# Designing a minibinder against a Xenorhabdus pentapeptide repeat protein

A phenylalanine on one of the target's strands, with a second phenylalanine and a valine nearby, marks a hydrophobic patch in the middle of this site. The target is a pentapeptide repeat-containing protein from Xenorhabdus (possibly one domain of it), and the 85-residue minibinder lies across its repeats, mainly using helices 2 and 3. All structures and binding effects here are computed, not measured.

Target: MSALTANELADKIKQGGIIEKVSLQDISLAGLDLSGGIFRNVDFSGVDFSQAVIKETVFTECQIEGAVFNSVTLEQSVFEQCCLTRTTFNNSTLKDNVFTQSVLNNIRFAETKQNNIQFLSSSLQYADFSHSHLDRVTFIDSPMDHIKFSHNHFFLVTFFRLDLRKADFSASEFIRTVFFECDLRGQNYQKQSFKMCQFTHSRLEHVNFSHAILTNCNFKGAVLQDALLSNVNATQALFTDANLTRACCKDSLFEQAIFIGACLASADFRYSQFSMAIMHKVQAENAQFTGCDMPYADLSYANINNSDFRTARFMRTLFHRTQQIGTCFSDRHGILENDPELFAAEAWSMQHNKS

Starting binder: MTEEDLEDIDDEDLTEEEKEERKKKIRKRLLALAIAKKLIEKLNKATEKYVELMEKAGNLDIDVQVEIQKKISEGFKKAVEKILQ

In silico complex, binder last:
Amino acid sequence: MSALTANELADKIKQGGIIEKVSLQDISLAGLDLSGGIFRNVDFSGVDFSQAVIKETVFTECQIEGAVFNSVTLEQSVFEQCCLTRTTFNNSTLKDNVFTQSVLNNIRFAETKQNNIQFLSSSLQYADFSHSHLDRVTFIDSPMDHIKFSHNHFFLVTFFRLDLRKADFSASEFIRTVFFECDLRGQNYQKQSFKMCQFTHSRLEHVNFSHAILTNCNFKGAVLQDALLSNVNATQALFTDANLTRACCKDSLFEQAIFIGACLASADFRYSQFSMAIMHKVQAENAQFTGCDMPYADLSYANINNSDFRTARFMRTLFHRTQQIGTCFSDRHGILENDPELFAAEAWSMQHNKS
Amino acid sequence: MTEEDLEDIDDEDLTEEEKEERKKKIRKRLLALAIAKKLIEKLNKATEKYVELMEKAGNLDIDVQVEIQKKISEGFKKAVEKILQ
Repeated sequence: MSALTANELADKIKQGGIIEKVSLQDISLAGLDLSGGIFRNVDFSGVDFSQAVIKETVFTECQIEGAVFNSVTLEQSVFEQCCLTRTTFNNSTLKDNVFTQSVLNNIRFAETKQNNIQFLSSSLQYADFSHSHLDRVTFIDSPMDHIKFSHNHFFLVTFFRLDLRKADFSASEFIRTVFFECDLRGQNYQKQSFKMCQFTHSRLEHVNFSHAILTNCNFKGAVLQDALLSNVNATQALFTDANLTRACCKDSLFEQAIFIGACLASADFRYSQFSMAIMHKVQAENAQFTGCDMPYADLSYANINNSDFRTARFMRTLFHRTQQIGTCFSDRHGILENDPELFAAEAWSMQHNKS
Repeated sequence: MTEEDLEDIDDEDLTEEEKEERKKKIRKRLLALAIAKKLIEKLNKATEKYVELMEKAGNLDIDVQVEIQKKISEGFKKAVEKILQ
């Protein structure tokens, strides 16, 4: 195979030839159209693919270490059981590709545009995705310690049950991105934007979201113990069953946020806005709500024992069946509690056994 | 390259056994590409469905919201796991 030229390889591919068990180490395939290729057990180590076009191509059990795919178009292609360690794809466009059961450690995907890409069971430790646009990209069973995701735009990206504690997401923006059951403990997201993102059942202990945009984000079942959520915009965010024990949430916007069943024990919400927030059944013992603005907020069935509402403002704020032993208030004007209409509705519901 | 395209290629130097071996490998490539296309489609649809349903669940009546969100989350997890089997 060392006698096969780049042009002979391209001709073999056009003729439907299958390339197996050969070494093409260090050759240049730059600028060639390698579309439709079938490569099995090929050594591409150090190969220059710069500016190549690769469409509908399958790489199986190939060695691709140190290869260069800079400024390529890679579409509708599969890498299965390949080694792409230290490979570079800088400035490339990737569409409709699958990387599976492969080693992508130290791969460089800087300044890429990626659409419909699946990374499955493929190690990505020390990979570099910086300055990229990721649209509909999925990461599953793909270890990524020390991965660089800095200066990125994420849209409809899924991180599925991954340990992301050592990932670098700095200076990135996220829209409709999913962190499903991920470990994000200690991450620093200060001043970053997450719009309509999902953090369902993720671990976020000690995370720093200070000054972040979290509009319409979903933290269902997330663990946010000791997290920093000061000066956030969490308008319409969902904290259903979330654990915010000892979280610092000062000076924040929680307009229309939903906290049903959340644990807010010893959390600090001082000077935050809760207009129309739903706080049914929250456990907020020893929490601080000093200076909060709470028009139309609903704390029905909440436990706010020993919490502090001094200087908080209320306007039609519901405290129906709210436990408030030892709770501090400056002025209770605007609180609605023990409303007869709500008692009547409860009686009707119990009589009709509604679910 | 499709299997039909391959049959149009001049193969006068190939035995019948070599032709059949080449076709077998082309079929494996086409299968791998078809599986990848279906996988991309299914996983993207699962994510888009999950995001859509969770966004809609946030607008539901408080009385049902918690249970619906639980079912959506469980469904998403099961869907992803099934796609990967």

Each candidate makes one substitution in the current lead, initially the starting binder, and is compared with that lead.

## A binder loop outside the interface

The I9V substitution is predicted to enhance affinity for the target, and this candidate becomes the current lead. Neither side chain makes steady target contact from this loop. Elsewhere, binder K25 loses its salt bridge with target E20 and binder R29 loses touch with target V58, so the contacts do not explain the gain.

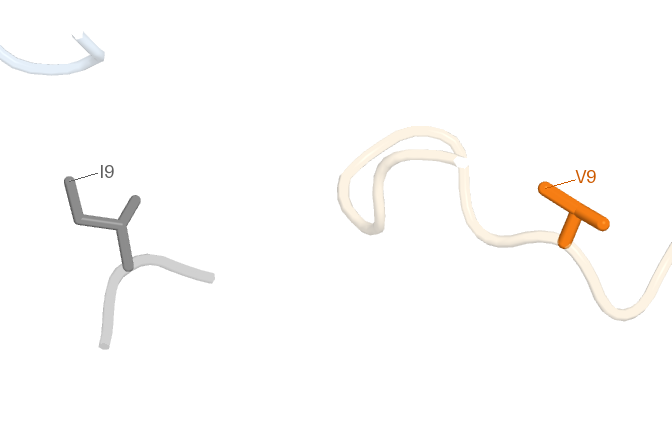
I9V, with the old binder laid onto the new pose and no target residue near enough to draw; close-ups show old side chains in gray, new ones in orange and target residues in blue. Throughout, dashed lines are the polar contacts of just the one model drawn; the discussion ignores those that don't recur across predictions.

## Along helix 2

If A32L is introduced, binding is expected to weaken greatly, so alanine stays. In helix 2 it only grazes target V58 and V78, and leucine does the same while also brushing target E80. The larger side chain may be hard to accommodate, but the contacts give no clear cause.

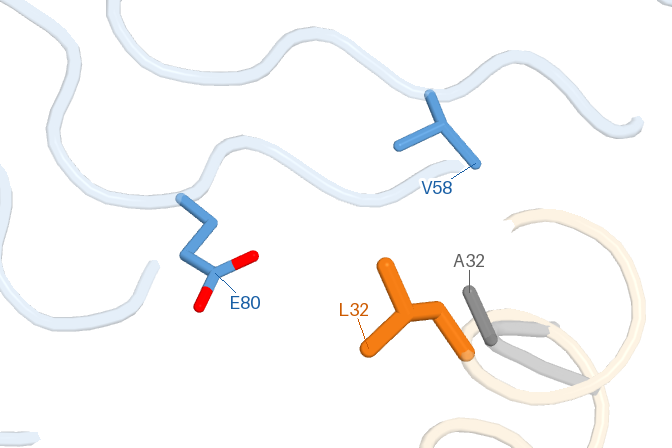
A32L beside target V58 and E80.

The modeled complex suggests that M54K loosens binding severely, and the lead is unchanged. Methionine rests against target Q198, whereas the lysine candidate cannot be placed reliably on the target. A positive charge near target K220 is a plausible problem.

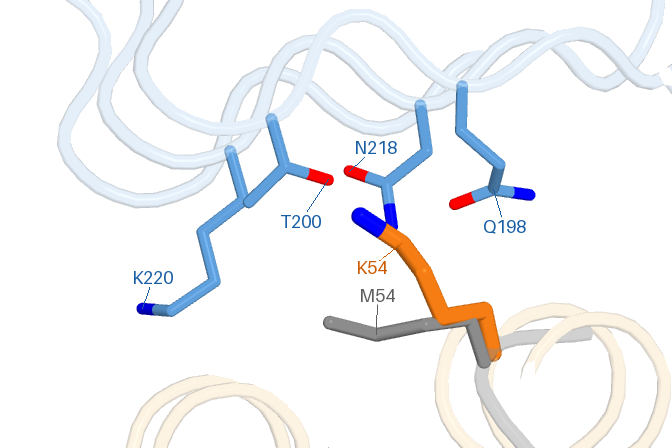
M54K laid onto the earlier pose, with target Q198, T200, N218 and K220.

The R29L substitution sharply reduces predicted affinity and is dropped. Arginine hydrogen-bonds to the backbone of target G36 and E56, lies against G36 and I38, and forms a salt bridge with E56. With leucine, no dependable binding pose emerges, probably because it can replace none of those polar interactions.

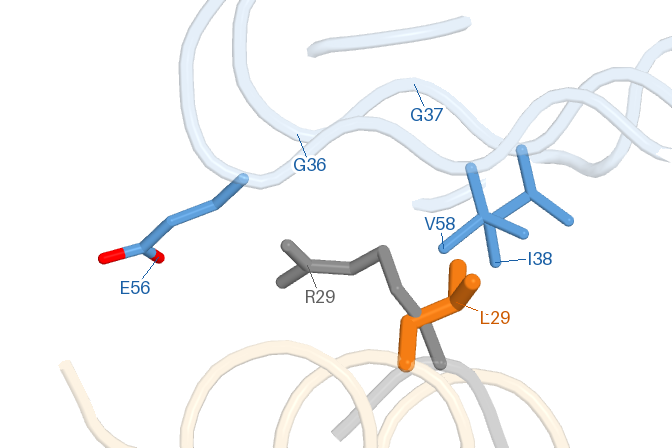
R29L laid onto the earlier pose, with target G36, G37, I38, E56 and V58.

## Hydrophobic strands and their polar borders

With K77S in helix 3, predicted binding becomes much weaker, so lysine is retained. Although close to the like-charged target R161, lysine leans on target F180 and pairs with E181. Serine instead hydrogen-bonds to target Q101, in a different repeat, which suggests a shifted pose. Lysine's length and charge may both help position the helix.

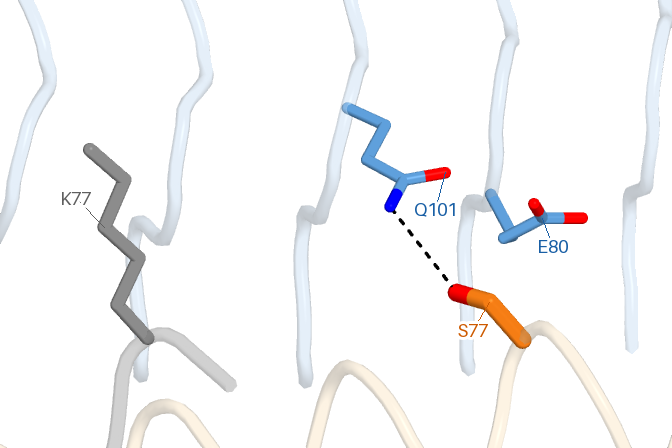
K77S, with the old binder laid onto the new pose, near target E80 and Q101.

Modeling indicates that L39S loosens binding greatly, and it is set aside. This helix 2 leucine meets target L120, while the serine candidate has no trustworthy placement. A small polar side chain presumably leaves that hydrophobic surface poorly covered.

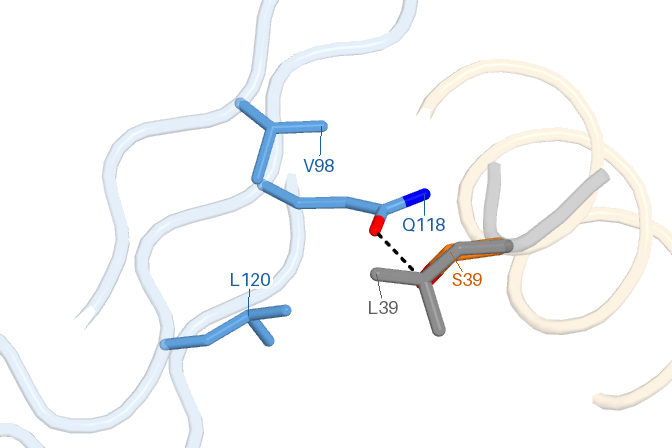
L39S with target V98, Q118 and L120.

The Y50F substitution enhances computed affinity and joins I9V in the current lead. In helix 2, tyrosine sits against target V178, F180 and Q198 and hydrogen-bonds to T200. Phenylalanine keeps these neighbors, now with a nonpolar contact to T200, and binder M54 gains contact with target K220. The hydroxyl may cost more to bury than its hydrogen bond repays.

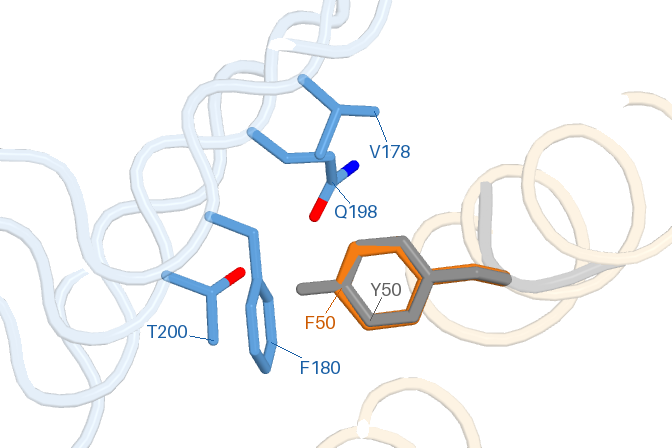
Y50F with target V178, F180, Q198 and T200.

## Helix 3 and the loop before it

If Q69E is introduced, binding is predicted to weaken, so glutamine remains. Both side chains touch target K220 and hydrogen-bond to T240, but glutamate loses the close packing against T240 and forms no salt bridge with K220. Its charge may therefore be partly buried without compensation.

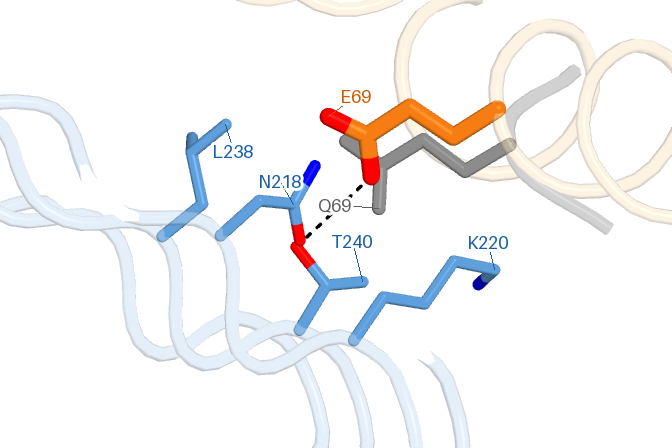
Q69E with target N218, K220, L238 and T240.

The modeled complex suggests that I62K leaves binding about the same, and it is not carried forward. From the loop, isoleucine touches target I260, I278 and H280. Lysine gives up I260 but adds a salt bridge with target D298, while binder V66 loses its backbone hydrogen bond to target K220. These changes may roughly cancel.

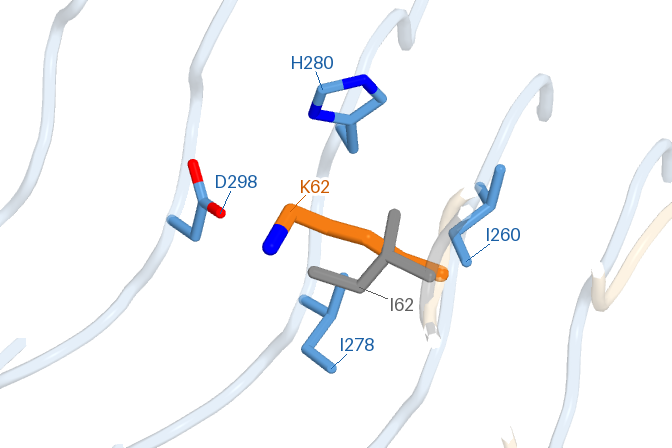
I62K with target I260, I278, H280 and D298.

The V66P substitution is predicted to enhance affinity and enters the current lead. Like valine, proline contacts target T240 and I260 and makes a backbone hydrogen bond to K220. Binder Q65 and Q69 gain hydrogen bonds to target T240 and N218, respectively, though Q69 loses its packing against T240. Proline often suits a helix's first turn, and here it may steady these neighbors.

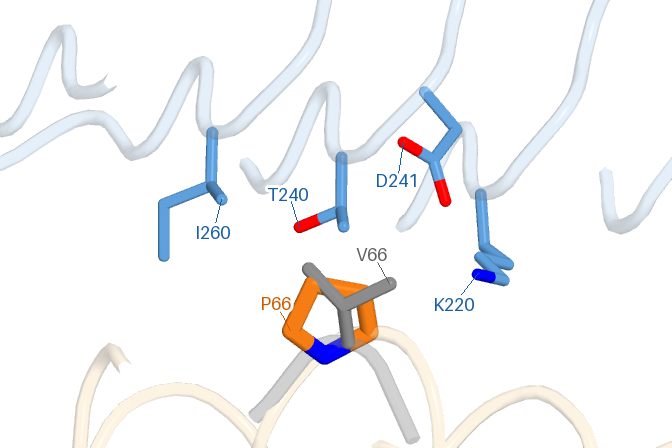
V66P with target K220, T240, D241 and I260.

## The central aromatic patch

If F76W is introduced, expected binding stays about the same, and the lead keeps phenylalanine. That ring lies against target F160 and F180, and tryptophan extends to T158 and V178 as well. However, binder L43, T47 and F50 lose contacts with target I140, T158 and F180, respectively. The larger ring seems to gain surface at its neighbors' expense.

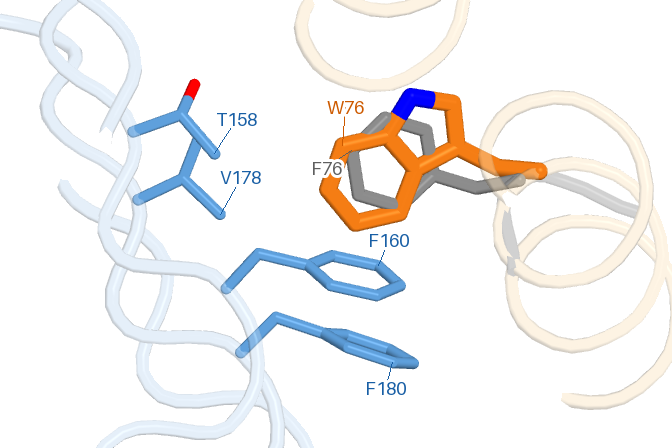
F76W with target T158, F160, V178 and F180.

Modeling suggests that F50L loosens binding drastically, so it is discarded. Phenylalanine spans target V178, F180, Q198 and T200, but the leucine candidate yields no credible pose. Since tyrosine is also accommodated here, the position appears to need a broad aromatic ring, with hydrophobicity alone being insufficient.

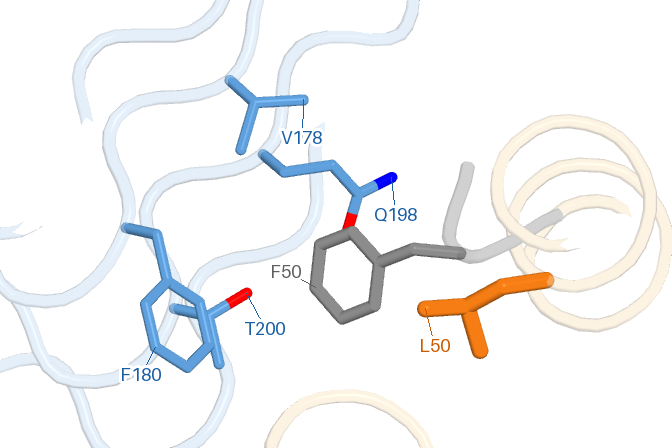
F50L laid onto the earlier pose, with target V178, F180, Q198 and T200.

## The target's N-terminal repeats

The L33D substitution greatly reduces predicted affinity and is not kept. This helix 2 leucine nestles against target E56 and V58, and with aspartate the binder's placement becomes uncertain. A carboxylate would likely be repelled by E56 and poorly solvated against V58.

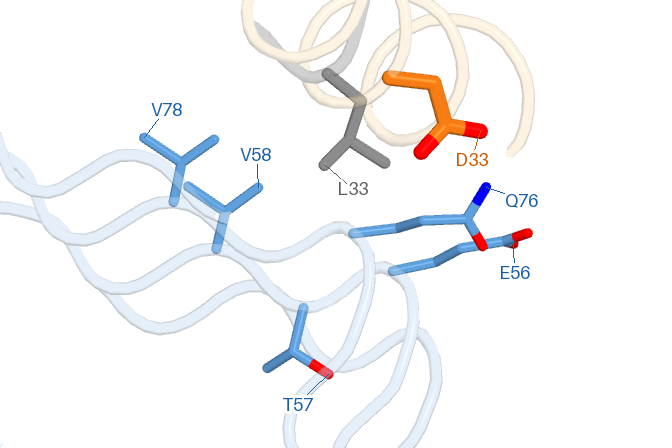
L33D with target E56, T57, V58, Q76 and V78.

With R22N, binding is expected to stay about the same, and the lead stands. Arginine reaches from helix 2 to hydrogen-bond with the backbone of target Q15, while asparagine makes no lasting target contact. This peripheral bond apparently contributes little.

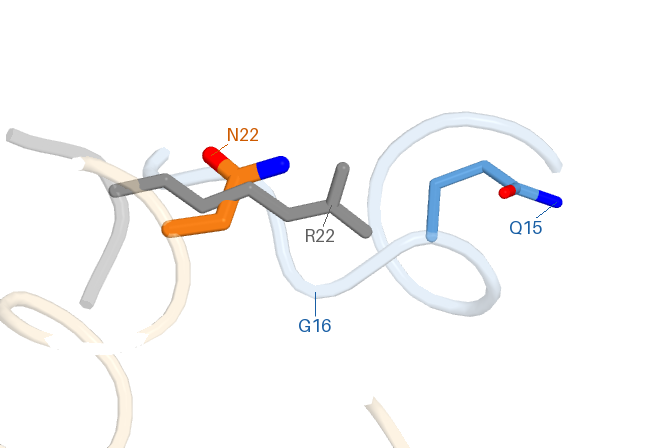
R22N with target Q15 and G16.

## What this surface wants from a binder

The best design overall is I9V/Y50F/V66P, predicted to bind far better than the starting binder, with a confidently modeled interface.

Final binder: MTEEDLEDVDDEDLTEEEKEERKKKIRKRLLALAIAKKLIEKLNKATEKFVELMEKAGNLDIDVQPEIQKKISEGFKKAVEKILQ

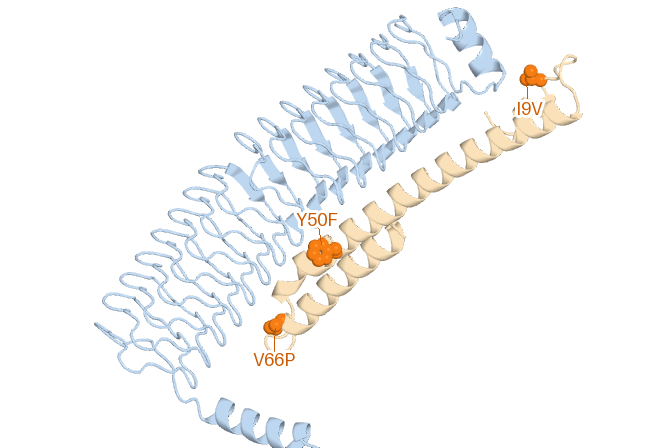
The final complex, with the target in pale blue, the binder in pale orange and side chains that differ from the start as orange spheres.

The predictions favor hydrophobic coverage of the target's strands: binder L33 against target V58, binder L39 against target L120, and aromatic rings at binder positions 50 and 76 around target F180. Phenylalanine is the best residue tried at 50, while 76 also accepts tryptophan.

Along the borders, they favor long basic side chains at binder 29 and 77, facing target E56 and E181, and neutral M54 and Q69 near target K220. Proline is preferred at binder 66, as is valine at 9 for reasons that remain unclear. Binder positions 22 and 62 tolerate the alternatives tried.

The changes to avoid, on these predictions, are added bulk at binder 32, new charges at 33, 54 or 69, a small polar residue at 39, and loss of the ring at 50 or the basic side chains at 29 and 77.